Client: An arginine stands out on this Pseudomonas type III secretion effector protein, meeting both acidic and nonpolar side chains of a 69-residue minibinder.

The target sequence is: MARSIWGDLPPVTVAAPPARVSVKKAAEQVGQVLQEVGENALALNSLAMEKRKMKPLFKGFNPEQITPKDLNRAGMILYKFGMIDNHTAELMSRAGDEFDSKGKLVDPNKEINAMEFFANRIIDMKEKALSGDPYAQILLPDYIKTLHVMQNLQAFAESGDSDDMRKIKDMESKGLVKRTPNAQA

The starting binder is: MDDYEEGKFMDKALDAVERLFKASPEEKKEIKKEVKELIKEGKEKGYLDEEMEKNPALYELMKEALEEN

A model of the two together, with the target as the first chain:
Amino acid sequence: MARSIWGDLPPVTVAAPPARVSVKKAAEQVGQVLQEVGENALALNSLAMEKRKMKPLFKGFNPEQITPKDLNRAGMILYKFGMIDNHTAELMSRAGDEFDSKGKLVDPNKEINAMEFFANRIIDMKEKALSGDPYAQILLPDYIKTLHVMQNLQAFAESGDSDDMRKIKDMESKGLVKRTPNAQA
Amino acid sequence: MDDYEEGKFMDKALDAVERLFKASPEEKKEIKKEVKELIKEGKEKGYLDEEMEKNPALYELMKEALEEN
């Protein structure tokens, strides 16, 4: 029996094949969901991550074009550093175990759009919650939080040094303050 | 240049850590040996350095993986 290192979540239940919608309508629904969930800067403590020098671990993180393996890696790192809870880490790890909109098992080495993947799951769960499914109501906030984490991680991975750090490095390169022994140009 | 080779090292190290956390008891001994060798390689090549704070987050993660497994 496979063991999850992140803890136990209820099995993902596929009650029926996903409803197929036109590609145009599906894109509109995803866009609406992403707009509705918005952004949450508090979902990831980027200042703590910067202070711990975690940025190189996420170089090139792009949740719109990422393999399920790399998404799982990102979740593992964040969890081990205490940046996300185990539910969020498990959701990031499960992208490789879930079926795409065509009913096919997601290949963990083939790039996906994880933002769309989670948005589609949110659409599914909102429909199930309206039908009275209590597990959908419980899990929905975790999926929304995971979207926010991925947005914030992308922003963190793309950002440069904070304003304060840039000023210190500029002054060091110009000889205006004491140079650290291992400062890089 | 150095960033490319350092990036390849980081990818190898993260892959080994991932495999160690997911390893069965039978697999752990060999993967732990791999992580330890990667720590040695990282120190030799200047990718890991506690005193110079070179990649301290990666090093911390590798050490945690060894401790937990």

Consultant: That is target Arg73, which faces the binder's first helix. Every structure and effect on binding here comes from computation rather than experiment.

Client: Is the Leu61Phe candidate a stronger binder?

Consultant: No, it's predicted to be weaker. In the binder's third helix, Leu61 rests against target Lys80 and Phe81. Phenylalanine also reaches target Ile77, but binder Leu14 loses target Leu57. The larger ring may disturb neighbouring packing, and the starting design remains the baseline.

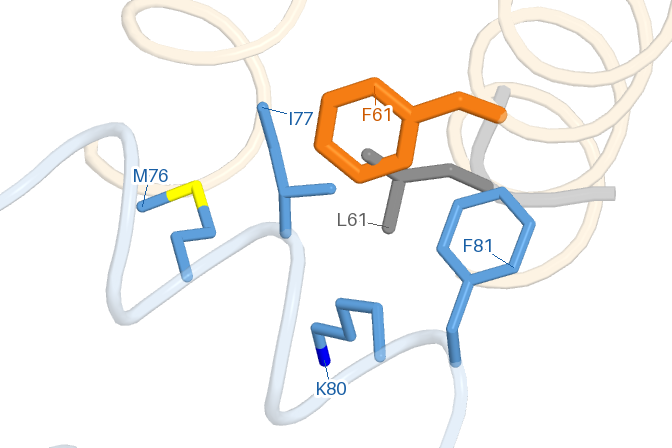
Leu61Phe, with the old side chain gray, the new one orange, and target Met76, Ile77, Lys80 and Phe81 blue. Only one of the repeated predictions is pictured each time, with dashes for its possible hydrogen bonds; a bond that most other predictions lack is treated as absent in the text.

Client: Were the binder to carry Met52Tyr, how would it fare?

Consultant: Better, by prediction, so this becomes the baseline. Neither side chain at this loop position holds a steady target contact, and binder Glu18 loses its salt bridge to target Lys69. The contacts don't explain the gain.

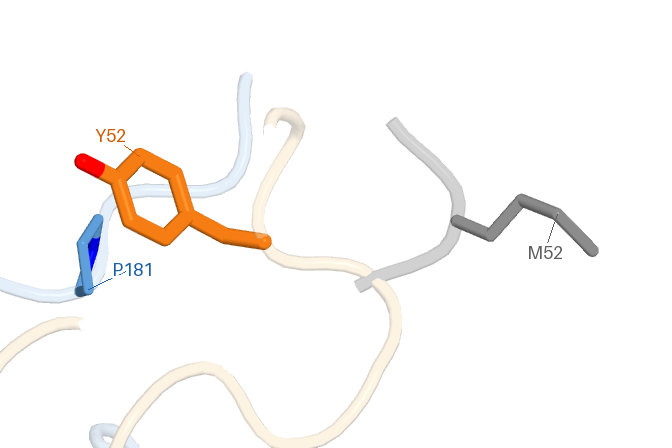
Met52Tyr with target Pro181, the old binder overlaid on the new pose.

Client: Is Asp15Gln going to bind the target worse?

Consultant: Yes, far worse in the model. Asp15, in the binder's first helix, forms a salt bridge with target Lys69, whereas neutral glutamine only grazes target Arg73. That charge pair appears important.

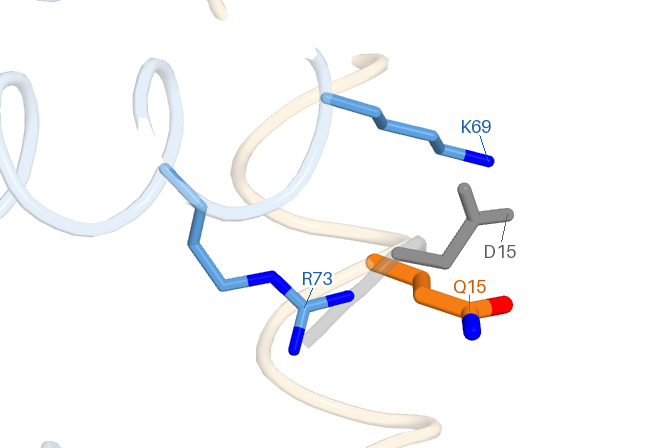
Asp15Gln with target Lys69 and Arg73.

Client: Following Leu14Glu, how does the binder compare with the baseline?

Consultant: Its predicted binding is far worse. From the binder's first helix, Leu14 nestles against target Leu57, Arg73 and Ile77. With glutamate, no reliable bound arrangement emerges. Burying a charge in this greasy patch is probably too costly, even beside an arginine.

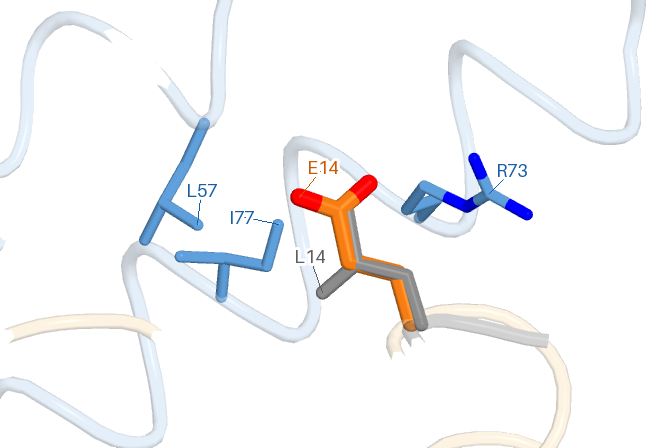
Leu14Glu overlaid on the earlier design's pose, with target Leu57, Arg73 and Ile77.

Client: Does Glu18Gln enhance binding?

Consultant: Yes, it's predicted to, and it joins Met52Tyr in the baseline. Glu18, in the binder's first helix, lies against target Arg73 and Met76 and forms a salt bridge with that arginine. Glutamine keeps the packing and trades the bridge for hydrogen bonds to target Asn72, Arg73 and the backbone of Lys69. An amide both donates and accepts hydrogen bonds, which plausibly suits this spot better.

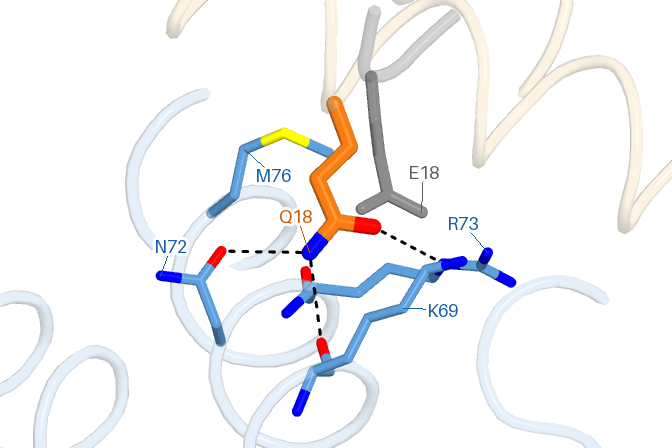
Glu18Gln with target Lys69, Asn72, Arg73 and Met76.

Client: Is the Leu14Arg candidate a stronger binder?

Consultant: No, it's expected to be far weaker. Leucine's fit against target Leu57, Arg73 and Ile77 gives way to an uncertain placement of the binder. Both charges fare badly, suggesting a need for nonpolar packing.

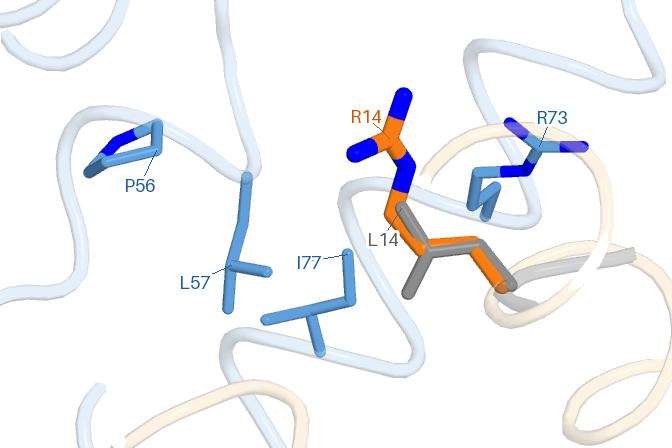
Leu14Arg overlaid on the earlier design's pose, with target Pro56, Leu57, Arg73 and Ile77.

Client: With Glu64Gln, how would the binder fare?

Consultant: Likely on par with the baseline, which stays. Either side chain leans from the binder's third helix onto target Lys80 without a salt bridge, so the charge seems dispensable.

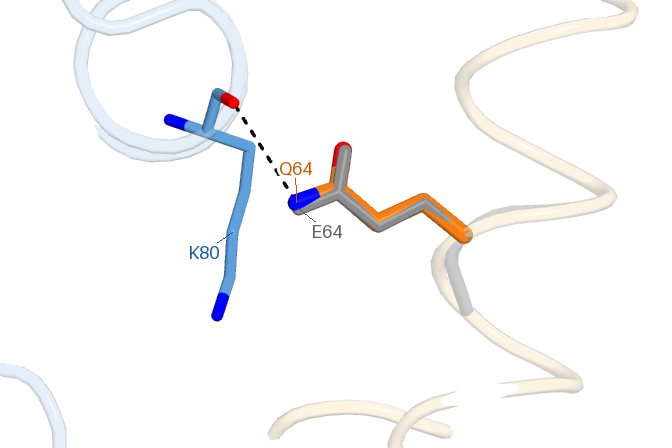
Glu64Gln with target Lys80, the old binder overlaid on the new pose.

Client: Is Ala57Gly going to bind worse?

Consultant: Yes, the prediction is much worse. Ala57, in the binder's third helix, tucks against target Met54, Leu57 and Phe81. The glycine candidate cannot be placed with confidence. Removing the methyl group may both leave a gap and loosen the helix.

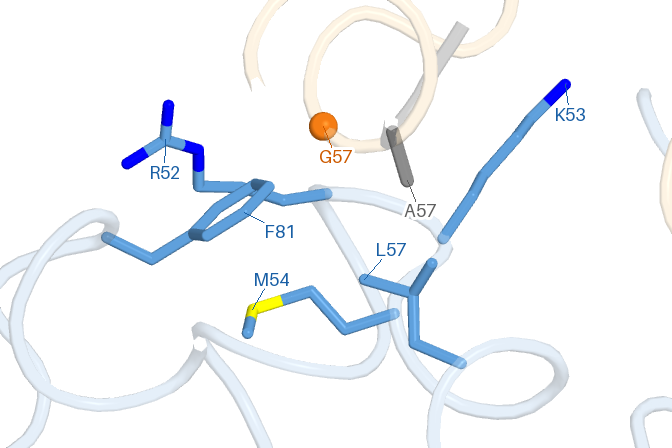
Ala57Gly with target Arg52, Lys53, Met54, Leu57 and Phe81.

Client: Following Ala57Ile, how does binding compare?

Consultant: It's computed to be far worse than the baseline, with no dependable bound structure. Branched isoleucine probably crowds the space alanine fills among target Met54, Leu57 and Phe81. Together with glycine, this suggests a narrow size tolerance.

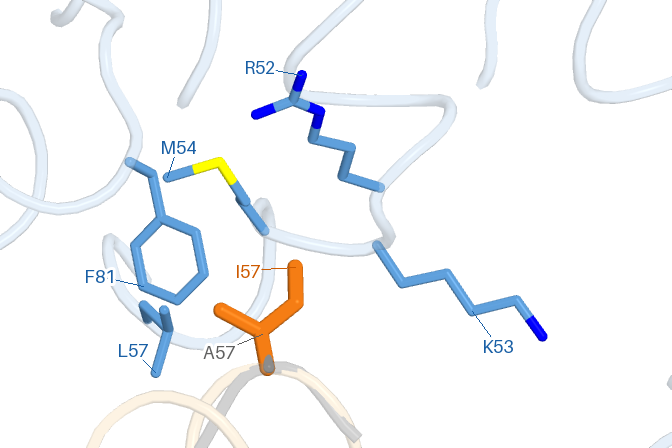
Ala57Ile with target Arg52, Lys53, Met54, Leu57 and Phe81.

Client: Does Asp11Glu enhance binding?

Consultant: No, predicted binding is essentially unaltered. Both acids bridge from the binder's first helix to target Arg73. Binder Leu14 loses contact with target Leu57 and Ile77, at no evident cost, which the contacts leave unexplained. The baseline keeps aspartate.

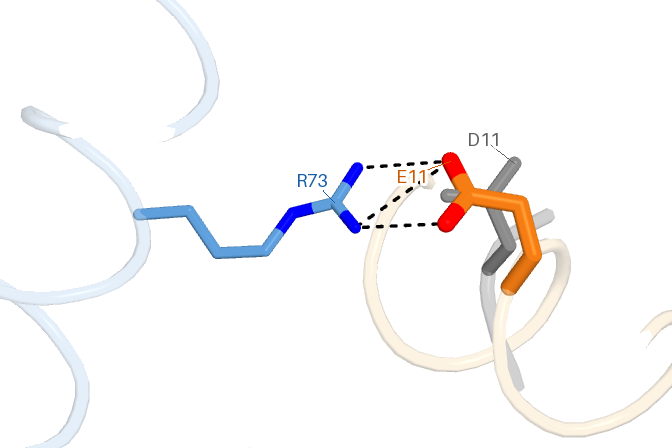
Asp11Glu with target Arg73.

Client: Is the Met10Leu candidate a stronger binder?

Consultant: No, it's modelled to bind about as well. Met10, in the binder's first helix, covers target Pro56 and Leu57. Leucine touches only the proline, and the binder shifts position. This nonpolar contact seems to allow some play, but methionine stays.

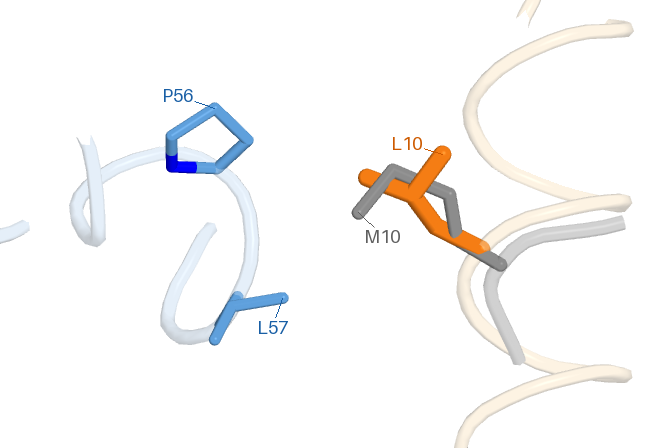
Met10Leu with target Pro56 and Leu57.

Client: Were the binder to carry Glu53Leu, how would it fare?

Consultant: Likely level with the baseline, so it isn't adopted. Binder Glu53 sits in a loop and forms a salt bridge with target Lys53. Leucine gives that up and merely brushes target Arg179, suggesting the bridge is not essential.

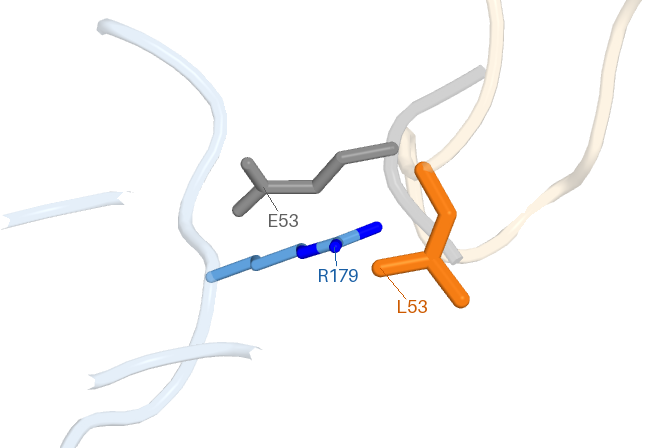
Glu53Leu with target Arg179, the old binder overlaid on the new pose.

Client: Is Glu53Asp going to bind worse?

Consultant: No, about equally in the prediction. The shorter acid keeps the bridge to target Lys53 and also packs against it, but sits near the like charge of target Glu172. These effects may cancel, or simply be small. The baseline keeps glutamate.

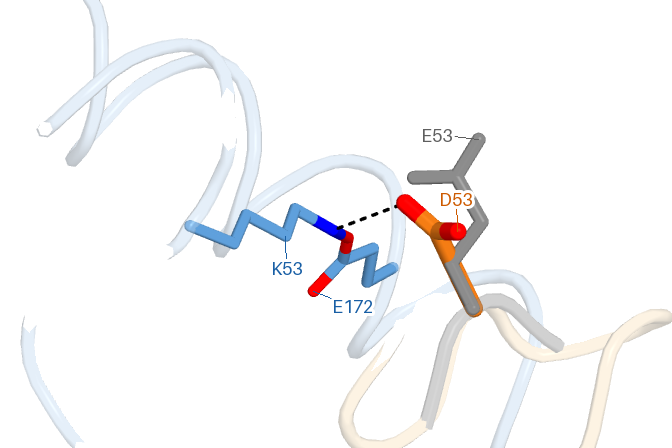
Glu53Asp with target Lys53 and Glu172, the old binder overlaid on the new pose.

Client: Following Phe21Tyr, how does the binder compare?

Consultant: It's expected to bind comparably. Phe21, in the binder's first helix, lies across target Met76 and Lys80. Tyrosine keeps both and adds target Trp6, so the shared aromatic ring presumably does the work. Phenylalanine stays.

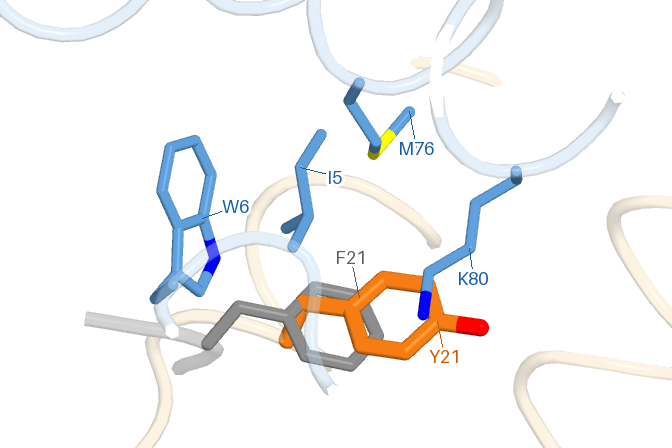
Phe21Tyr with target Ile5, Trp6, Met76 and Lys80.

Client: Does Glu53Lys enhance binding?

Consultant: No, it sharply reduces predicted binding. The bridge to target Lys53 disappears, the new lysine finds no lasting partner, and binder Leu14 loses target Leu57. Since Glu53Leu drops the bridge harmlessly, the likelier cause is repulsion from this positively charged part of the target.

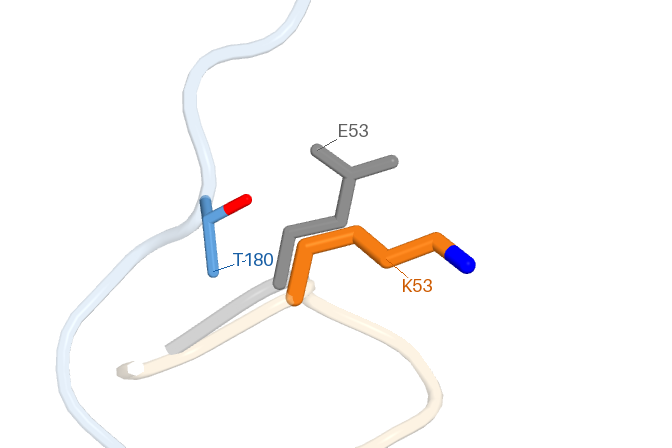
Glu53Lys with target Thr180, the old binder overlaid on the new pose.

Client: On the baseline that now includes Glu18Gln, does Leu14Glu make a stronger binder?

Consultant: No, it's again predicted to be far weaker. Without leucine against target Leu57, Arg73 and Ile77, the binder has no trustworthy placement. The nearby glutamine apparently cannot make up for a charge in that patch.

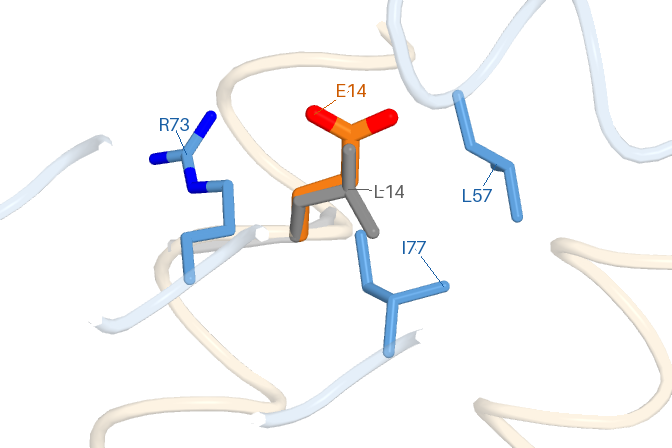
Leu14Glu overlaid on the earlier design's pose, with target Leu57, Arg73 and Ile77.

Client: Which design comes out best overall?

Consultant: The one carrying Met52Tyr and Glu18Gln. It's predicted to bind better than the start, with a confidently modelled interface that also includes a hydrogen bond from binder Lys22 to target Asn72.

Its sequence is: MDDYEEGKFMDKALDAVQRLFKASPEEKKEIKKEVKELIKEGKEKGYLDEEYEKNPALYELMKEALEEN

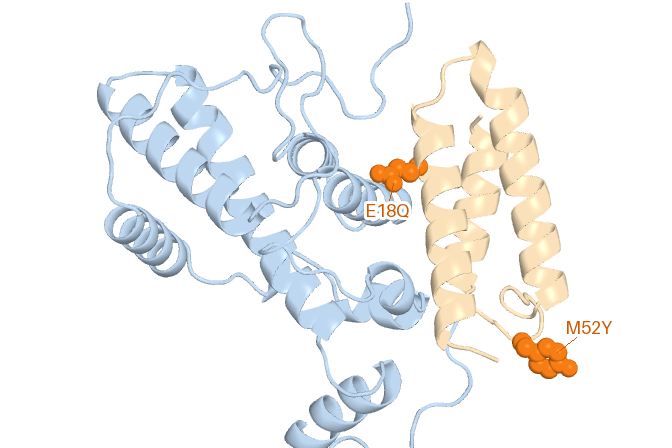
The whole final complex, with the target pale blue, the binder pale orange, and the Met52Tyr and Glu18Gln side chains as orange spheres.

Client: So what does this target want from a binder?

Consultant: The predictions favor a closely fitted nonpolar centre: binder Leu14 against target Leu57, Arg73 and Ile77, and small binder Ala57 against target Met54, Leu57 and Phe81. Around it, they favor an acid at binder position 15 for target Lys69, and an amide at binder position 18 for hydrogen bonds around target Asn72 and Arg73. Tyrosine is preferred at binder position 52, for unclear reasons.

Elsewhere on the binder, they accept methionine or leucine at 10, either acid at 11, phenylalanine or tyrosine at 21, an acid or leucine at 53, and glutamate or glutamine at 64. They argue against a charge at 14, glutamine at 15, shrinking or enlarging Ala57, phenylalanine at 61 and lysine at 53.